# Fitting an antibody to an archaeal Longin domain

How can an antibody grip a surface where greasy side chains lie among charges and exposed backbone? It has to cover the nonpolar atoms while finding partners for the polar groups that lose their water. The site considered here, on an archaeal FUZ/MON1/HPS1 first Longin domain-containing protein, posed that problem across strands, helices and loops.

Target sequence: MKVLQDIWIMHKSGIVIFHRPFIESVSPQLFGAMMSALNSFAEQLSEGGLTNFELNNKRITTFKKHNLIFVSYSSKKFNQKKVNRELEKISNKFFKLYSKEVQEYRGQIGVFSKFIDKIKDSLEEYKEVN

Starting antibody Fv: VH: EVQLVESGGGLVKPGGSLKLSCTASGFSILSSHMSWVRQTPEKRLEWVAFIVRFSDTAYYPDTVKGRFTISRDNAENTLYLQMSSLKSEDTAIYYCARLYNPERNYWGLGTTLTVSS VL: DIQMTQSPSSLSASLGGRVTITCKASQDISEVVAWYQHKPGKGPRLLIHYADDLKPGIPSRFSGSGSGRDYSFSISNLEPEDVATYYCLQIYLLASFGAGTKLELK

A model of the two together, with the target as the first chain:
């Protein structure tokens, strides 16, 4: 279901290991502050739990599993259950493809960049300019 | 239009210091993993520094660790390489690069550092 | 650190010919290897990423293959513009370049 805009995957170390941007994304400075706040809350989030909140007319949904936090932006027009399902699908695909790297995370980044090709069915499309 | 423009290269004596700059346009340095890569006179390419997007976390090969520091100024959209304790083997063309996104892979034209007595 | 052993160090070939360059990684890098072309006075140019994915706009006479630790890059129907130095690069963990291969025409 094509309901997700931005997707981030952050390791508990605070490193953003995957990001799919969307053209209506927040500024890099605001995004950095938001990720820092989410990382500070990381140990308080329930394993496997979904949390959502609203910012700037968009819905932010978070999902913690093992050492990773999955974060998405979505339009408020989409049902939260659909958003939750798609974000969980993304997480399951990620762990299936990269379980070795995640379990023994050594700072790998380049290996994750092709992940975008595996999740296009969950993403809202946009025309990239520049 | 995307551009990376390096500057600050020059001639330095062994043991000296120099700071390189790389100004980006058309994309955000903060939101990108950024690297410094050098080409030696022997035409070898070597990465020398890497900084993680949205973070001050940085990585270096052993050959420069402790002597080189990568940093950025987000307000000026500029990447830096502070080099100290320079050696003759640091003589190279230094490139600012965005390596980790094949669809948005960018390199500058380089700035030359010569370390010579 | 992951080492990339690139061979040969130089090649000489005829127009219209075919050349192959190899890189061997010191460990499995899950196909996270790129091939670059570098000419004097310019920044390196990305040709292929993920072992075999040709960047849009790059001629199909460039190709790549490989898996695990062993990777190959080929240029067919050689043209004068292909004179350059070619490098493999792994970005699986940090970054490591091969030593480079200088291509000349006979």
């Amino acid at each position: 279901m094509k309901v997700l805009q931005d997707i981030w995957i952050m390791h508990k170390s605070g490193i953003v290991i995957f990001h799919r941007p969307f053209i209506e994304s927040v500024s890099p400075q605001l995004f950095g502050a938001m990720m820092s706040a989410l990382n500070s809350f990381a140990e308080q989030l329930s394993e496997g739990g979904l949390t959502n909140f609203e910012l700037n007319n968009k819905r932010i949904t978070t999902f913690k599993k093992h050492n990773l936090i999955f974060v998405s932006y979505s339009s408020k027009k989409f049902n939260q259950k659909k958003v939750n399902r798609e974000l969980e699908k993304i997480s399951n695909k990620f762990f299936k493809l990269y379980s070795k790297e995640v379990q023994e995370y050594r700072g790998q980044i380049g290996v994750f960049s092709k992940f975008i090709d595996k999740i296009k069915d969950s993403l809202e499309e946009y025309k990239e300019v520049n | 239009e995307v551009q990376l423009v390096e500057s600050g290269g020059g001639l330095v004596k062994p043991g000296g210091s120099l700071k390189l700059s790389c100004t980006a346009s058309g994309f955000s340095i903060l939101s990108s993993h950024m690297s410094w890569v050098r080409q030696t006179p022997e035409k070898r390419l070597e990465w020398v520094a890497f900084i993680v997007r949205f973070s001050d976390t940085a990585y270096y090969p052993d050959t420069v660790k402790g002597r080189f520091t990568i940093s950025r100024d987000n307000a000026e959209n500029t990447l830096y390489l502070q080099m100290s304790s320079l050696k003759s083997e640091d003589t190279a063309i230094y490139y600012c690069a965005r390596l980790y996104n094949p669809e948005r892979n960018y390199w500058g034209l380089g700035t030359t550092l010569t370390v010579s007595s | 650190d992951i080492q990339m052993t690139q061979s040969p160090s130089s090649l000489s070939a005829s127009l219209g010919g075919r050349v192959t360059i190899t890189c061997k990684a010191s460990q499995d890098i899950s196909e996270v290897v790129a091939w670059y072309q570098h000419k004097p006075g310019k920044g390196p140019r990305l040709l292929i990423h993920y072992a075999d994915d040709l960047k849009p706009g790059i001629p199909s006479r460039f190709s790549g293959s490989g898996s695990g630790r062993d990777y190959s890059f080929s240029i067919s129907n050689l043209e004068p513009e292909d004179v350059a130095t070619y490098y493999c690069l792994q970005i699986y963990l940090l970054a490591s370049f091969g030593a480079g291969t200088k291509l000349e025409l006979k």

All structures and outcomes below were predicted by computation, and none was tested experimentally. The prefixes H: and L: mark the antibody's heavy and light chains, each numbered sequentially, while target residues have no prefix. A script made each variant from the best design so far, called the parent sequence.

## H:Tyr100Gly

H:Tyr100, in CDR-H3, rested against Gly110 before glycine replaced it. The prediction was that H:Tyr100Gly strengthened binding, and it was carried forward.

The glycine only grazed Ile109, Gly110 and Ser113. Elsewhere, H:Tyr59 gained packing against Arg106 and Gly107, and L:Ile91 against Gly110, while H:Ser28 lost its packing on Pro28. In this background, removing the ring may have let the target loop settle against other antibody residues.

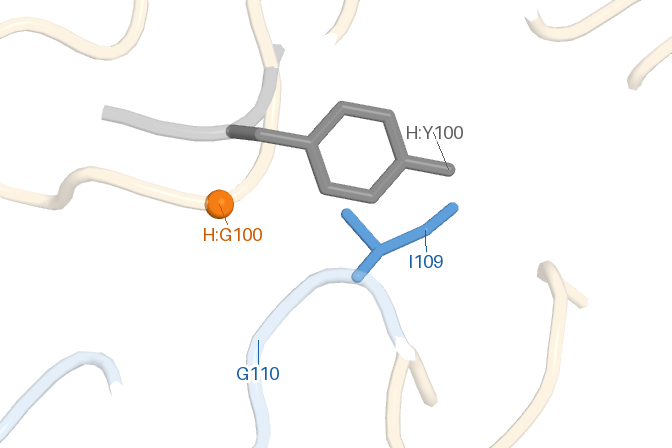
H:Tyr100Gly beside Ile109 and Gly110, with the old side chain in gray, the new residue in orange and target residues in blue. Dashes in these pictures mark polar contacts in a single prediction; the description keeps to bonds found in a majority of the models.

## H:Ser55Pro, L:Tyr50Phe and L:Ile91Arg

H:Ser55 in CDR-H2 brushed Ile15. L:Tyr50 in CDR-L2 lay against Lys114 and hydrogen-bonded to the Val111 backbone. L:Ile91 in CDR-L3 touched Ile109 and Gly110, sharing a backbone hydrogen bond with the latter. Together, the replacements were predicted to render the antibody far less potent at binding, and they were dropped.

No reliable pose emerged. A lost hydroxyl, a proline-constrained loop or a charge beside Ile109 could each have contributed.

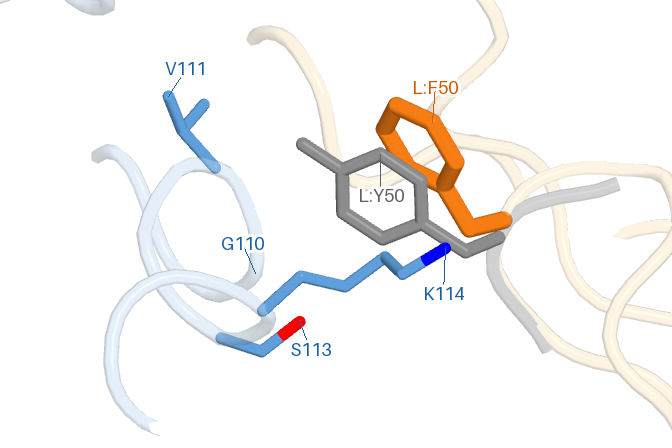
L:Tyr50Phe laid onto the parent's pose, with Gly110, Val111, Ser113 and Lys114.

## H:Leu30Phe, H:Ser31Asn and H:Phe54Tyr

In CDR-H1, H:Leu30 touched Pro28 and H:Ser31 touched Val26. In CDR-H2, H:Phe54 sat against Val16, His19 and Phe31. With all three replacements present, the antibody's hold was expected to tighten, and this became the parent sequence.

H:Phe30 spanned Ser27, Pro28 and Phe31. H:Asn31 met Ser25 and Val26, hydrogen-bonding to the Val26 backbone. H:Tyr54 kept the old ring's partners, adding Trp8 and a hydrogen bond to His19, and framework residue H:Asn74 reached Pro28. Broader packing and new hydrogen bonds probably helped, though no single replacement could be credited.

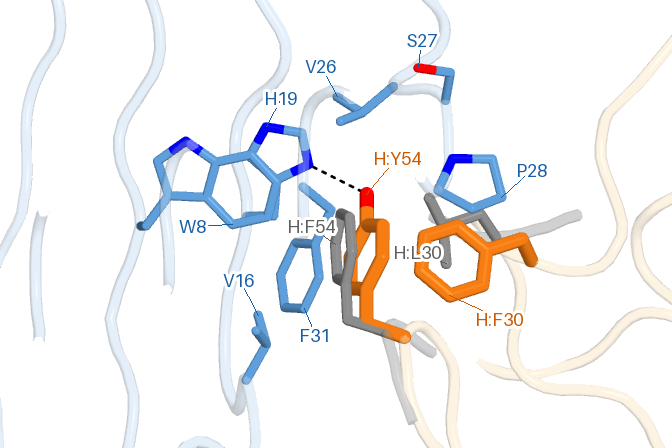
H:Phe54Tyr and H:Leu30Phe with Trp8, Val16, His19, Pro28 and Phe31.

## L:Leu94Ala

L:Leu94 in CDR-L3 leaned on Gly107 and shared a backbone hydrogen bond with it. Under the alanine variant, the computed interaction was essentially unaffected, so the parent sequence stayed.

Alanine made no lasting contact, and some packing by H:Tyr59 and L:Ile91 disappeared. However, L:Tyr92 gained contact with Gln108 and a backbone hydrogen bond with Ile109, while L:Leu93 reached Gly107. These neighbors seemed to compensate.

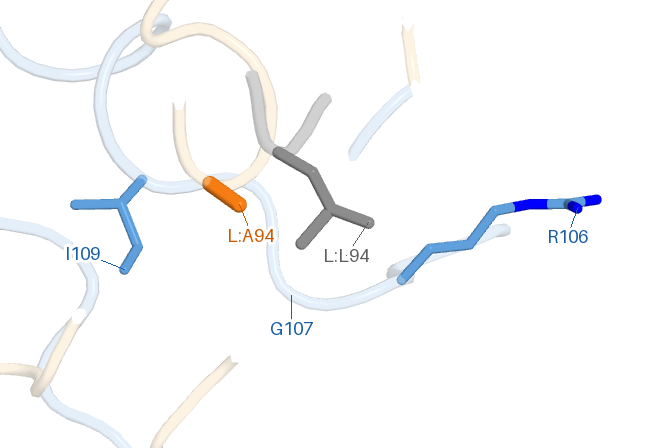
L:Leu94Ala beside Arg106, Gly107 and Ile109.

## H:Tyr54Arg, H:Tyr59Phe and L:Leu94Arg

H:Tyr54 occupied the patch formed by Trp8, Val16, His19 and Phe31. H:Tyr59, also in CDR-H2, lay along Tyr105, Arg106 and Gly107, and L:Leu94 met Gly107. The replacements were predicted to leave a much poorer binder and were not kept.

The complex could not be modelled with confidence. Arginine on the largely nonpolar patch was one plausible cause, since burying a charge is costly.

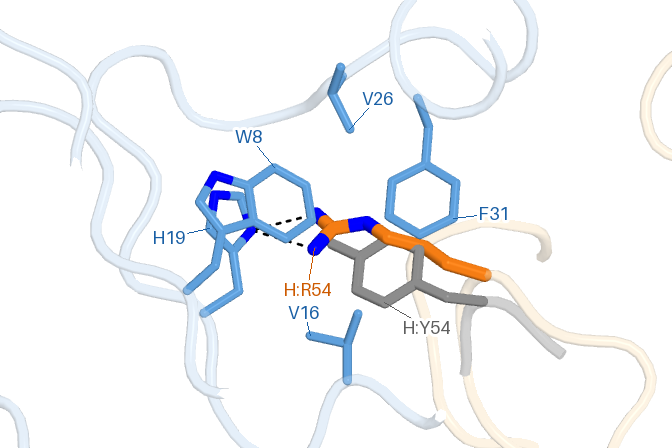
H:Tyr54Arg with Trp8, Val16, His19, Val26 and Phe31.

## H:Ser32Ala, H:Arg104Lys and L:Asp53Glu

Neither H:Ser32 in CDR-H1 nor H:Arg104 in CDR-H3 touched the target consistently, while L:Asp53 in CDR-L2 formed a salt bridge with Lys114. After the replacements, the modelled interface was plausibly more stable, and all three entered the parent sequence.

L:Glu53 kept the salt bridge, H:Ala32 and H:Lys104 still lacked regular partners, and H:Phe50 gained contact with Gly107. These small differences did not clearly explain the gain.

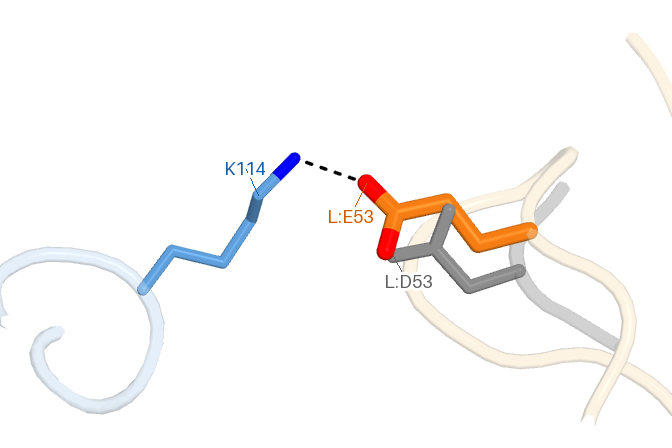
L:Asp53Glu beside Lys114.

## H:Phe30Leu, H:Arg53Gln and H:Gly100Tyr

H:Phe30 covered Ser27, Pro28 and Phe31, and H:Arg53 in CDR-H2 leaned on His19. The H:Gly100 backbone by now hydrogen-bonded to Ser113. The computed verdict was that these replacements greatly weakened binding, and they were discarded.

H:Leu30 reached only Pro28, H:Gln53 moved to Val16, and H:Tyr100 touched Gly110 without the Ser113 bond. H:Asn31 also lost its grip on Val26, suggesting that CDR-H1 had loosened.

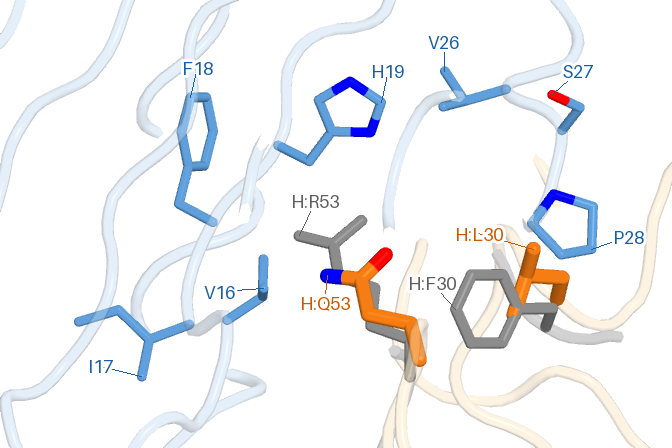
H:Phe30Leu and H:Arg53Gln with Val16, His19, Val26, Ser27 and Pro28.

## H:Tyr54Arg, H:Tyr59Glu and L:Tyr50Phe

H:Tyr54 sat on the Trp8 patch and H:Tyr59 ran from Tyr105 to Gly107. L:Tyr50 rested on Lys114 and hydrogen-bonded to the Gly110 and Lys114 backbones. Under this variant, the predicted interaction was strongly disfavored, and the parent sequence stood.

There was no trustworthy pose to inspect. Removing rings and hydrogen-bonding groups across the site may have undone several anchors at once.

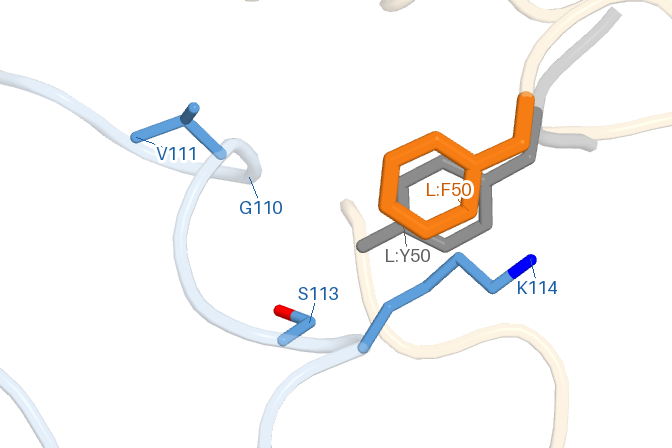
L:Tyr50Phe superimposed on the parent's pose near Gly110, Val111, Ser113 and Lys114.

## L:Ser30Gly, L:Tyr50Leu and L:Tyr92Arg

L:Ser30 in CDR-L1 grazed Glu101, and L:Tyr50 engaged Gly110 and Lys114. L:Tyr92 in CDR-L3 lay against Glu101 and Val111, hydrogen-bonding to the glutamate. Modelling suggested that the replacements made the antibody less potent at binding, so they were set aside.

L:Arg92 kept that packing and formed a salt bridge with Glu101. L:Leu50 still touched Lys114 but lost the hydrogen bonds, and L:Gly30 had no stable partner. H:Val52, H:Thr57 and L:Leu94 also lost packing. The new charge pair apparently did not repay these losses.

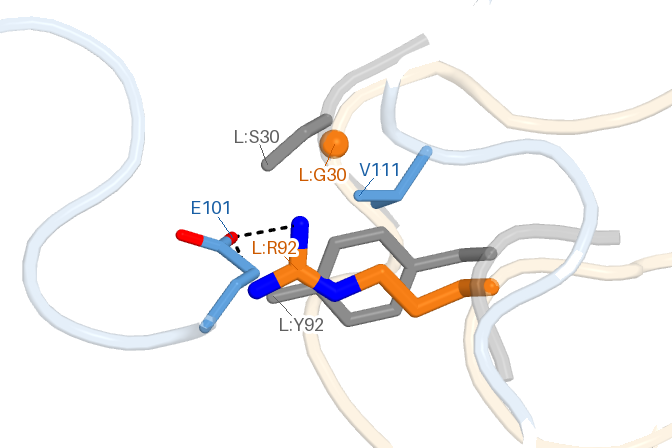
L:Tyr92Arg and L:Ser30Gly beside Glu101 and Val111.

## H:Tyr54Lys, L:Ser30Tyr and L:Leu93Tyr

H:Tyr54 covered the Trp8 patch, L:Ser30 skimmed Glu101, and L:Leu93 in CDR-L3 pressed against Arg106. With these replacements, the hold was expected to loosen sharply, and none was retained.

The antibody's placement was uncertain. As with arginine, a positive charge in place of H:Tyr54 was a reasonable suspect, although the new light-chain rings might also have crowded the interface.

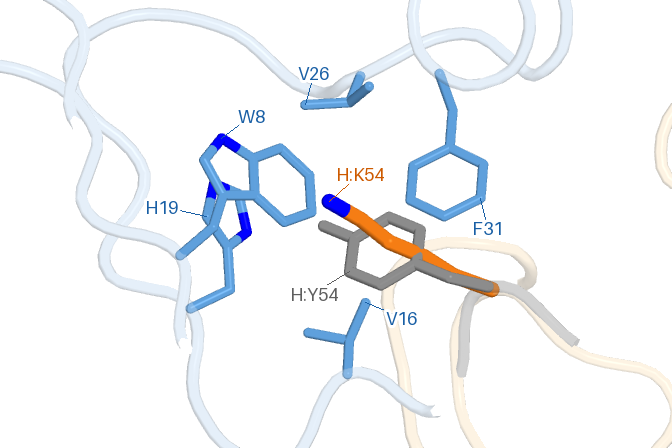
H:Tyr54Lys laid onto the parent's pose among Trp8, Val16, His19, Val26 and Phe31.

## H:Asn31Ser, H:Gly100Tyr and L:Tyr50Asp

Each original residue made hydrogen bonds: H:Asn31 to the Val26 backbone, H:Gly100 to Ser113, and L:Tyr50 to the Gly110 and Lys114 backbones. Interaction was computed to be heavily disfavored in this variant, which went no further.

All those bonds vanished. H:Ser31 lost regular contact, while H:Tyr100 and L:Asp50 merely rested against Gly110 and Lys114, respectively. The missing polar contacts probably contributed, and the aspartate formed no compensating salt bridge.

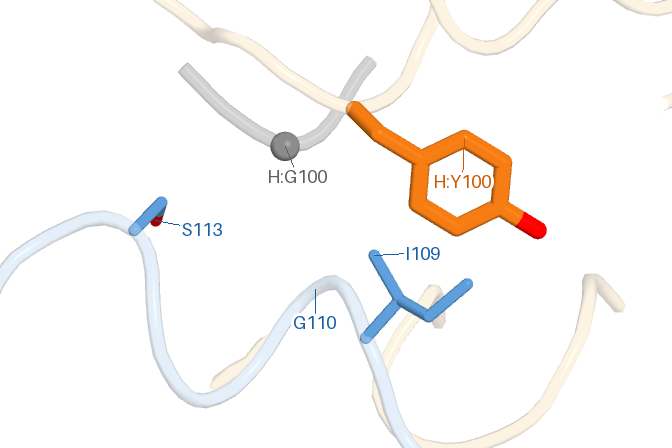
H:Gly100Tyr with Ile109, Gly110 and Ser113.

## L:Ser30Thr

L:Ser30 made only glancing contact with Glu101. Threonine was predicted to leave binding about unchanged, and serine stayed.

L:Thr30 brushed Glu101 and Val111. At this peripheral position, an extra methyl group probably buried too little surface to matter.

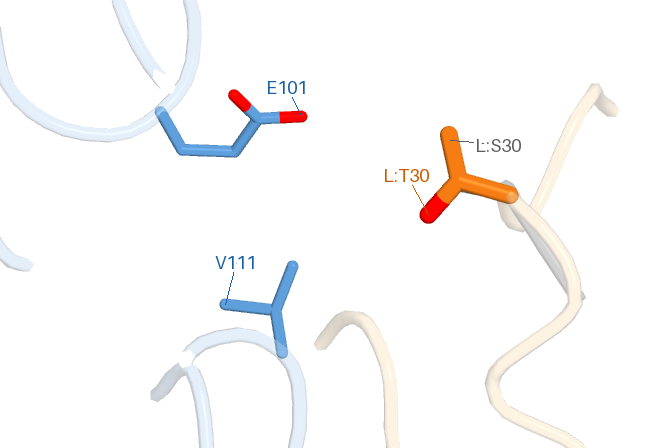
L:Ser30Thr near Glu101 and Val111.

## H:Arg53Gln, H:Tyr54Phe and H:Gly100Tyr

H:Arg53 touched His19, H:Tyr54 hydrogen-bonded to the same histidine, and H:Gly100 bonded to Ser113. After the replacements, the modelled interface was plausibly about as stable as before, and the parent sequence was retained.

H:Phe54 lost the hydrogen bond but kept its patch and added Val26. H:Gln53 bonded to the Val16 backbone, H:Tyr100 met Ile109, and L:Tyr50 gained a bond to Ser113. These gains may have balanced the losses. Neither the H:Tyr54 hydroxyl nor H:Gly100 appeared indispensable.

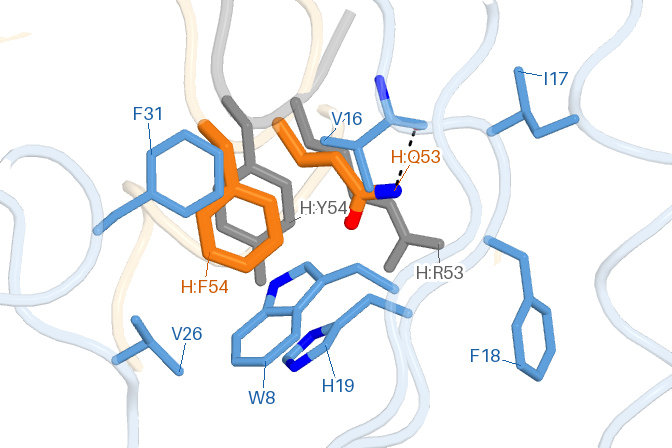
H:Tyr54Phe and H:Arg53Gln with Trp8, Val16, His19, Val26 and Phe31.

## H:Tyr54Phe, H:Gly100Tyr and L:Leu93Asp

H:Tyr54 and H:Gly100 bonded to His19 and Ser113, respectively, while L:Leu93 lay against Arg106. The prediction was that this combination weakened binding severely, and it was dropped.

L:Asp93 formed a salt bridge with Arg106 and touched Gln108, but H:Phe54 missed Trp8, H:Tyr100 sat on Gly110, and H:Val52 and H:Tyr59 lost Tyr105. Comparison with the preceding variant cast suspicion on the aspartate, although the absence of H:Gln53 could also have mattered.

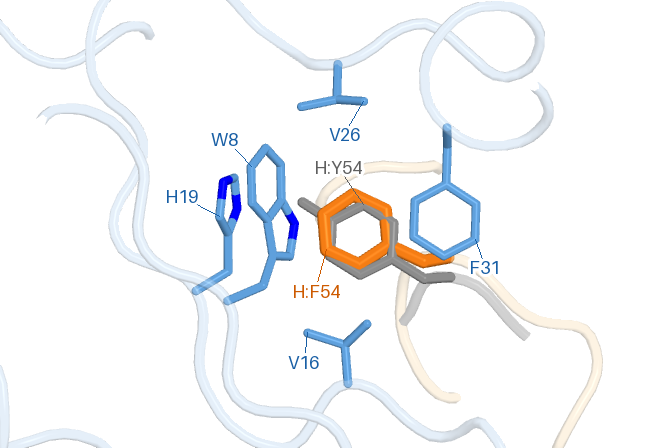
H:Tyr54Phe with Trp8, Val16, His19, Val26 and Phe31.

## H:Ser28Met, H:Phe30Leu and H:Tyr54Leu

H:Ser28 in CDR-H1 grazed Ser25, H:Phe30 spanned Ser27, Pro28 and Phe31, and H:Tyr54 covered the Trp8 patch. The replacements were expected to render the antibody much less potent at binding and were not adopted.

H:Met28 made only light contacts, H:Leu30 had no persistent partner, and H:Leu54 lost His19. H:Asn31 again lost its Val26 bond. Leucine's greasiness seemed a poor substitute for the reach and flat shape of the rings.

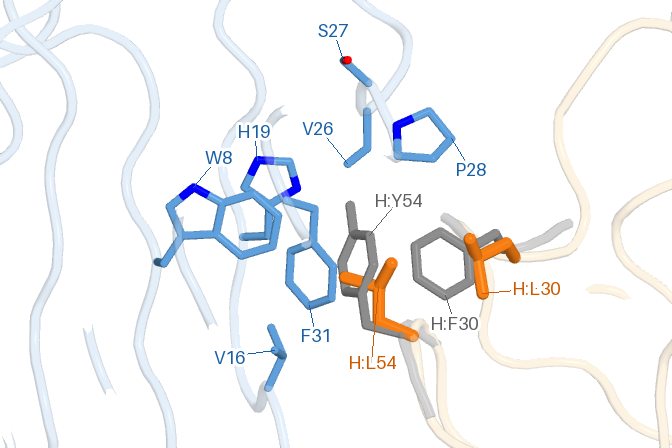
H:Tyr54Leu and H:Phe30Leu with Trp8, Val16, His19, Pro28 and Phe31.

## H:Phe30Leu, L:Val32Tyr and L:Tyr50Arg

H:Phe30 lay across Ser27, Pro28 and Phe31. L:Val32 in CDR-L1 touched Gly110 and Val111, and L:Tyr50 engaged Gly110 and Lys114. With the replacements present, the predicted hold loosened greatly, so the parent sequence remained.

L:Tyr32 kept valine's partners and added a bond to the Val111 backbone. However, H:Leu30 reached only Pro28, L:Arg50 found no lasting contact, and L:Ile91 and L:Tyr92 lost their hydrogen bonds. Losses on both chains likely outweighed the gain.

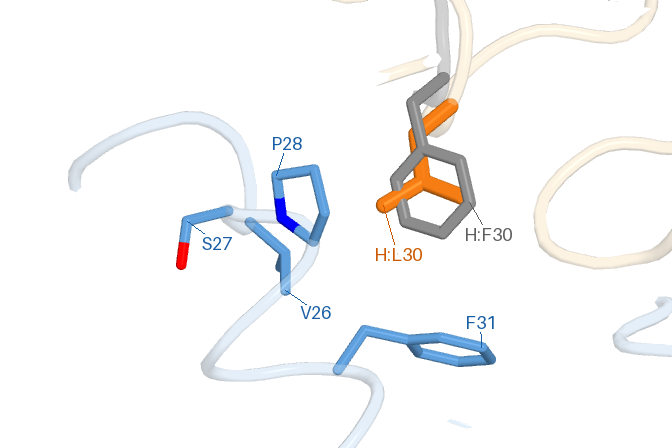
H:Phe30Leu beside Val26, Ser27, Pro28 and Phe31.

## H:Asn105Asp, L:Ser30Gly and L:Ile91Leu

H:Asn105 in CDR-H3 had no regular partner, L:Ser30 brushed Glu101, and L:Ile91 sat against Ile109 and Gly110. Under this variant, the computed interaction was largely unaffected, and the replacements were not carried forward.

Neither H:Asp105 nor L:Gly30 engaged the target consistently. L:Leu91 preserved the Ile109 packing and the backbone bond with Gly110, which was apparently enough.

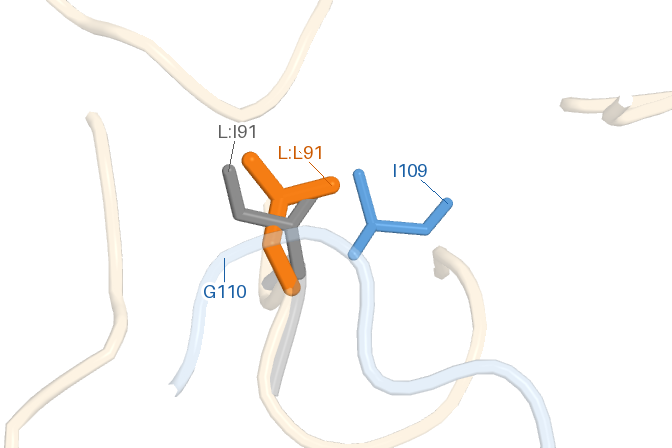
L:Ile91Leu beside Ile109 and Gly110.

## The resulting design

The best design combined H:Leu30Phe, H:Ser31Asn, H:Ser32Ala, H:Phe54Tyr, H:Tyr100Gly, H:Arg104Lys and L:Asp53Glu. It was predicted to bind far better than the starting antibody, with a confidently modelled interface.

Final sequence: VH: EVQLVESGGGLVKPGGSLKLSCTASGFSIFNAHMSWVRQTPEKRLEWVAFIVRYSDTAYYPDTVKGRFTISRDNAENTLYLQMSSLKSEDTAIYYCARLGNPEKNYWGLGTTLTVSS VL: DIQMTQSPSSLSASLGGRVTITCKASQDISEVVAWYQHKPGKGPRLLIHYADELKPGIPSRFSGSGSGRDYSFSISNLEPEDVATYYCLQIYLLASFGAGTKLELK

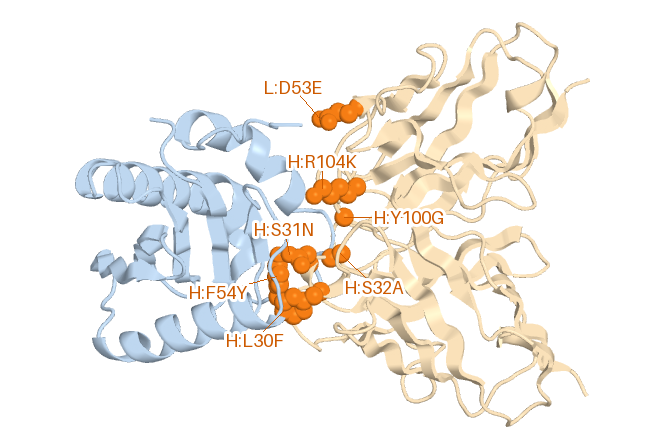
The whole final complex, with the target in pale blue, the antibody in pale orange and side chains that differ from the start as orange spheres.

## What this target wants from a binder

The predictions favored aromatic rings on the target's nonpolar surface: H:Phe30 over Pro28 and Phe31, and H:Tyr54 against Trp8, Val16, His19 and Phe31. Phenylalanine could replace that tyrosine in one combination. Nearby, H:Asn31 supplied a hydrogen bond to the Val26 backbone.

From Tyr105 to Lys114, they favored close packing and bonds to the backbone. H:Tyr59 lay along the loop, L:Ile91 or leucine covered Ile109, and L:Tyr50 offered both a ring and a hydroxyl, with acidic L:Glu53 pairing with Lys114. H:Gly100 was the only replacement that helped when tested alone, although tyrosine was tolerated there in one setting. Modest changes at L:Ser30 and L:Leu94 mattered little.

The predictions argued against leucine in place of H:Phe30, against leucine or a positive charge in place of H:Tyr54, and against every tested replacement of L:Tyr50, though all this evidence came from combined edits. They also gave no support for trading L:Tyr92 or L:Leu93 for a charge: both variants that did so gained a salt bridge, lost packing elsewhere and were predicted to bind less well.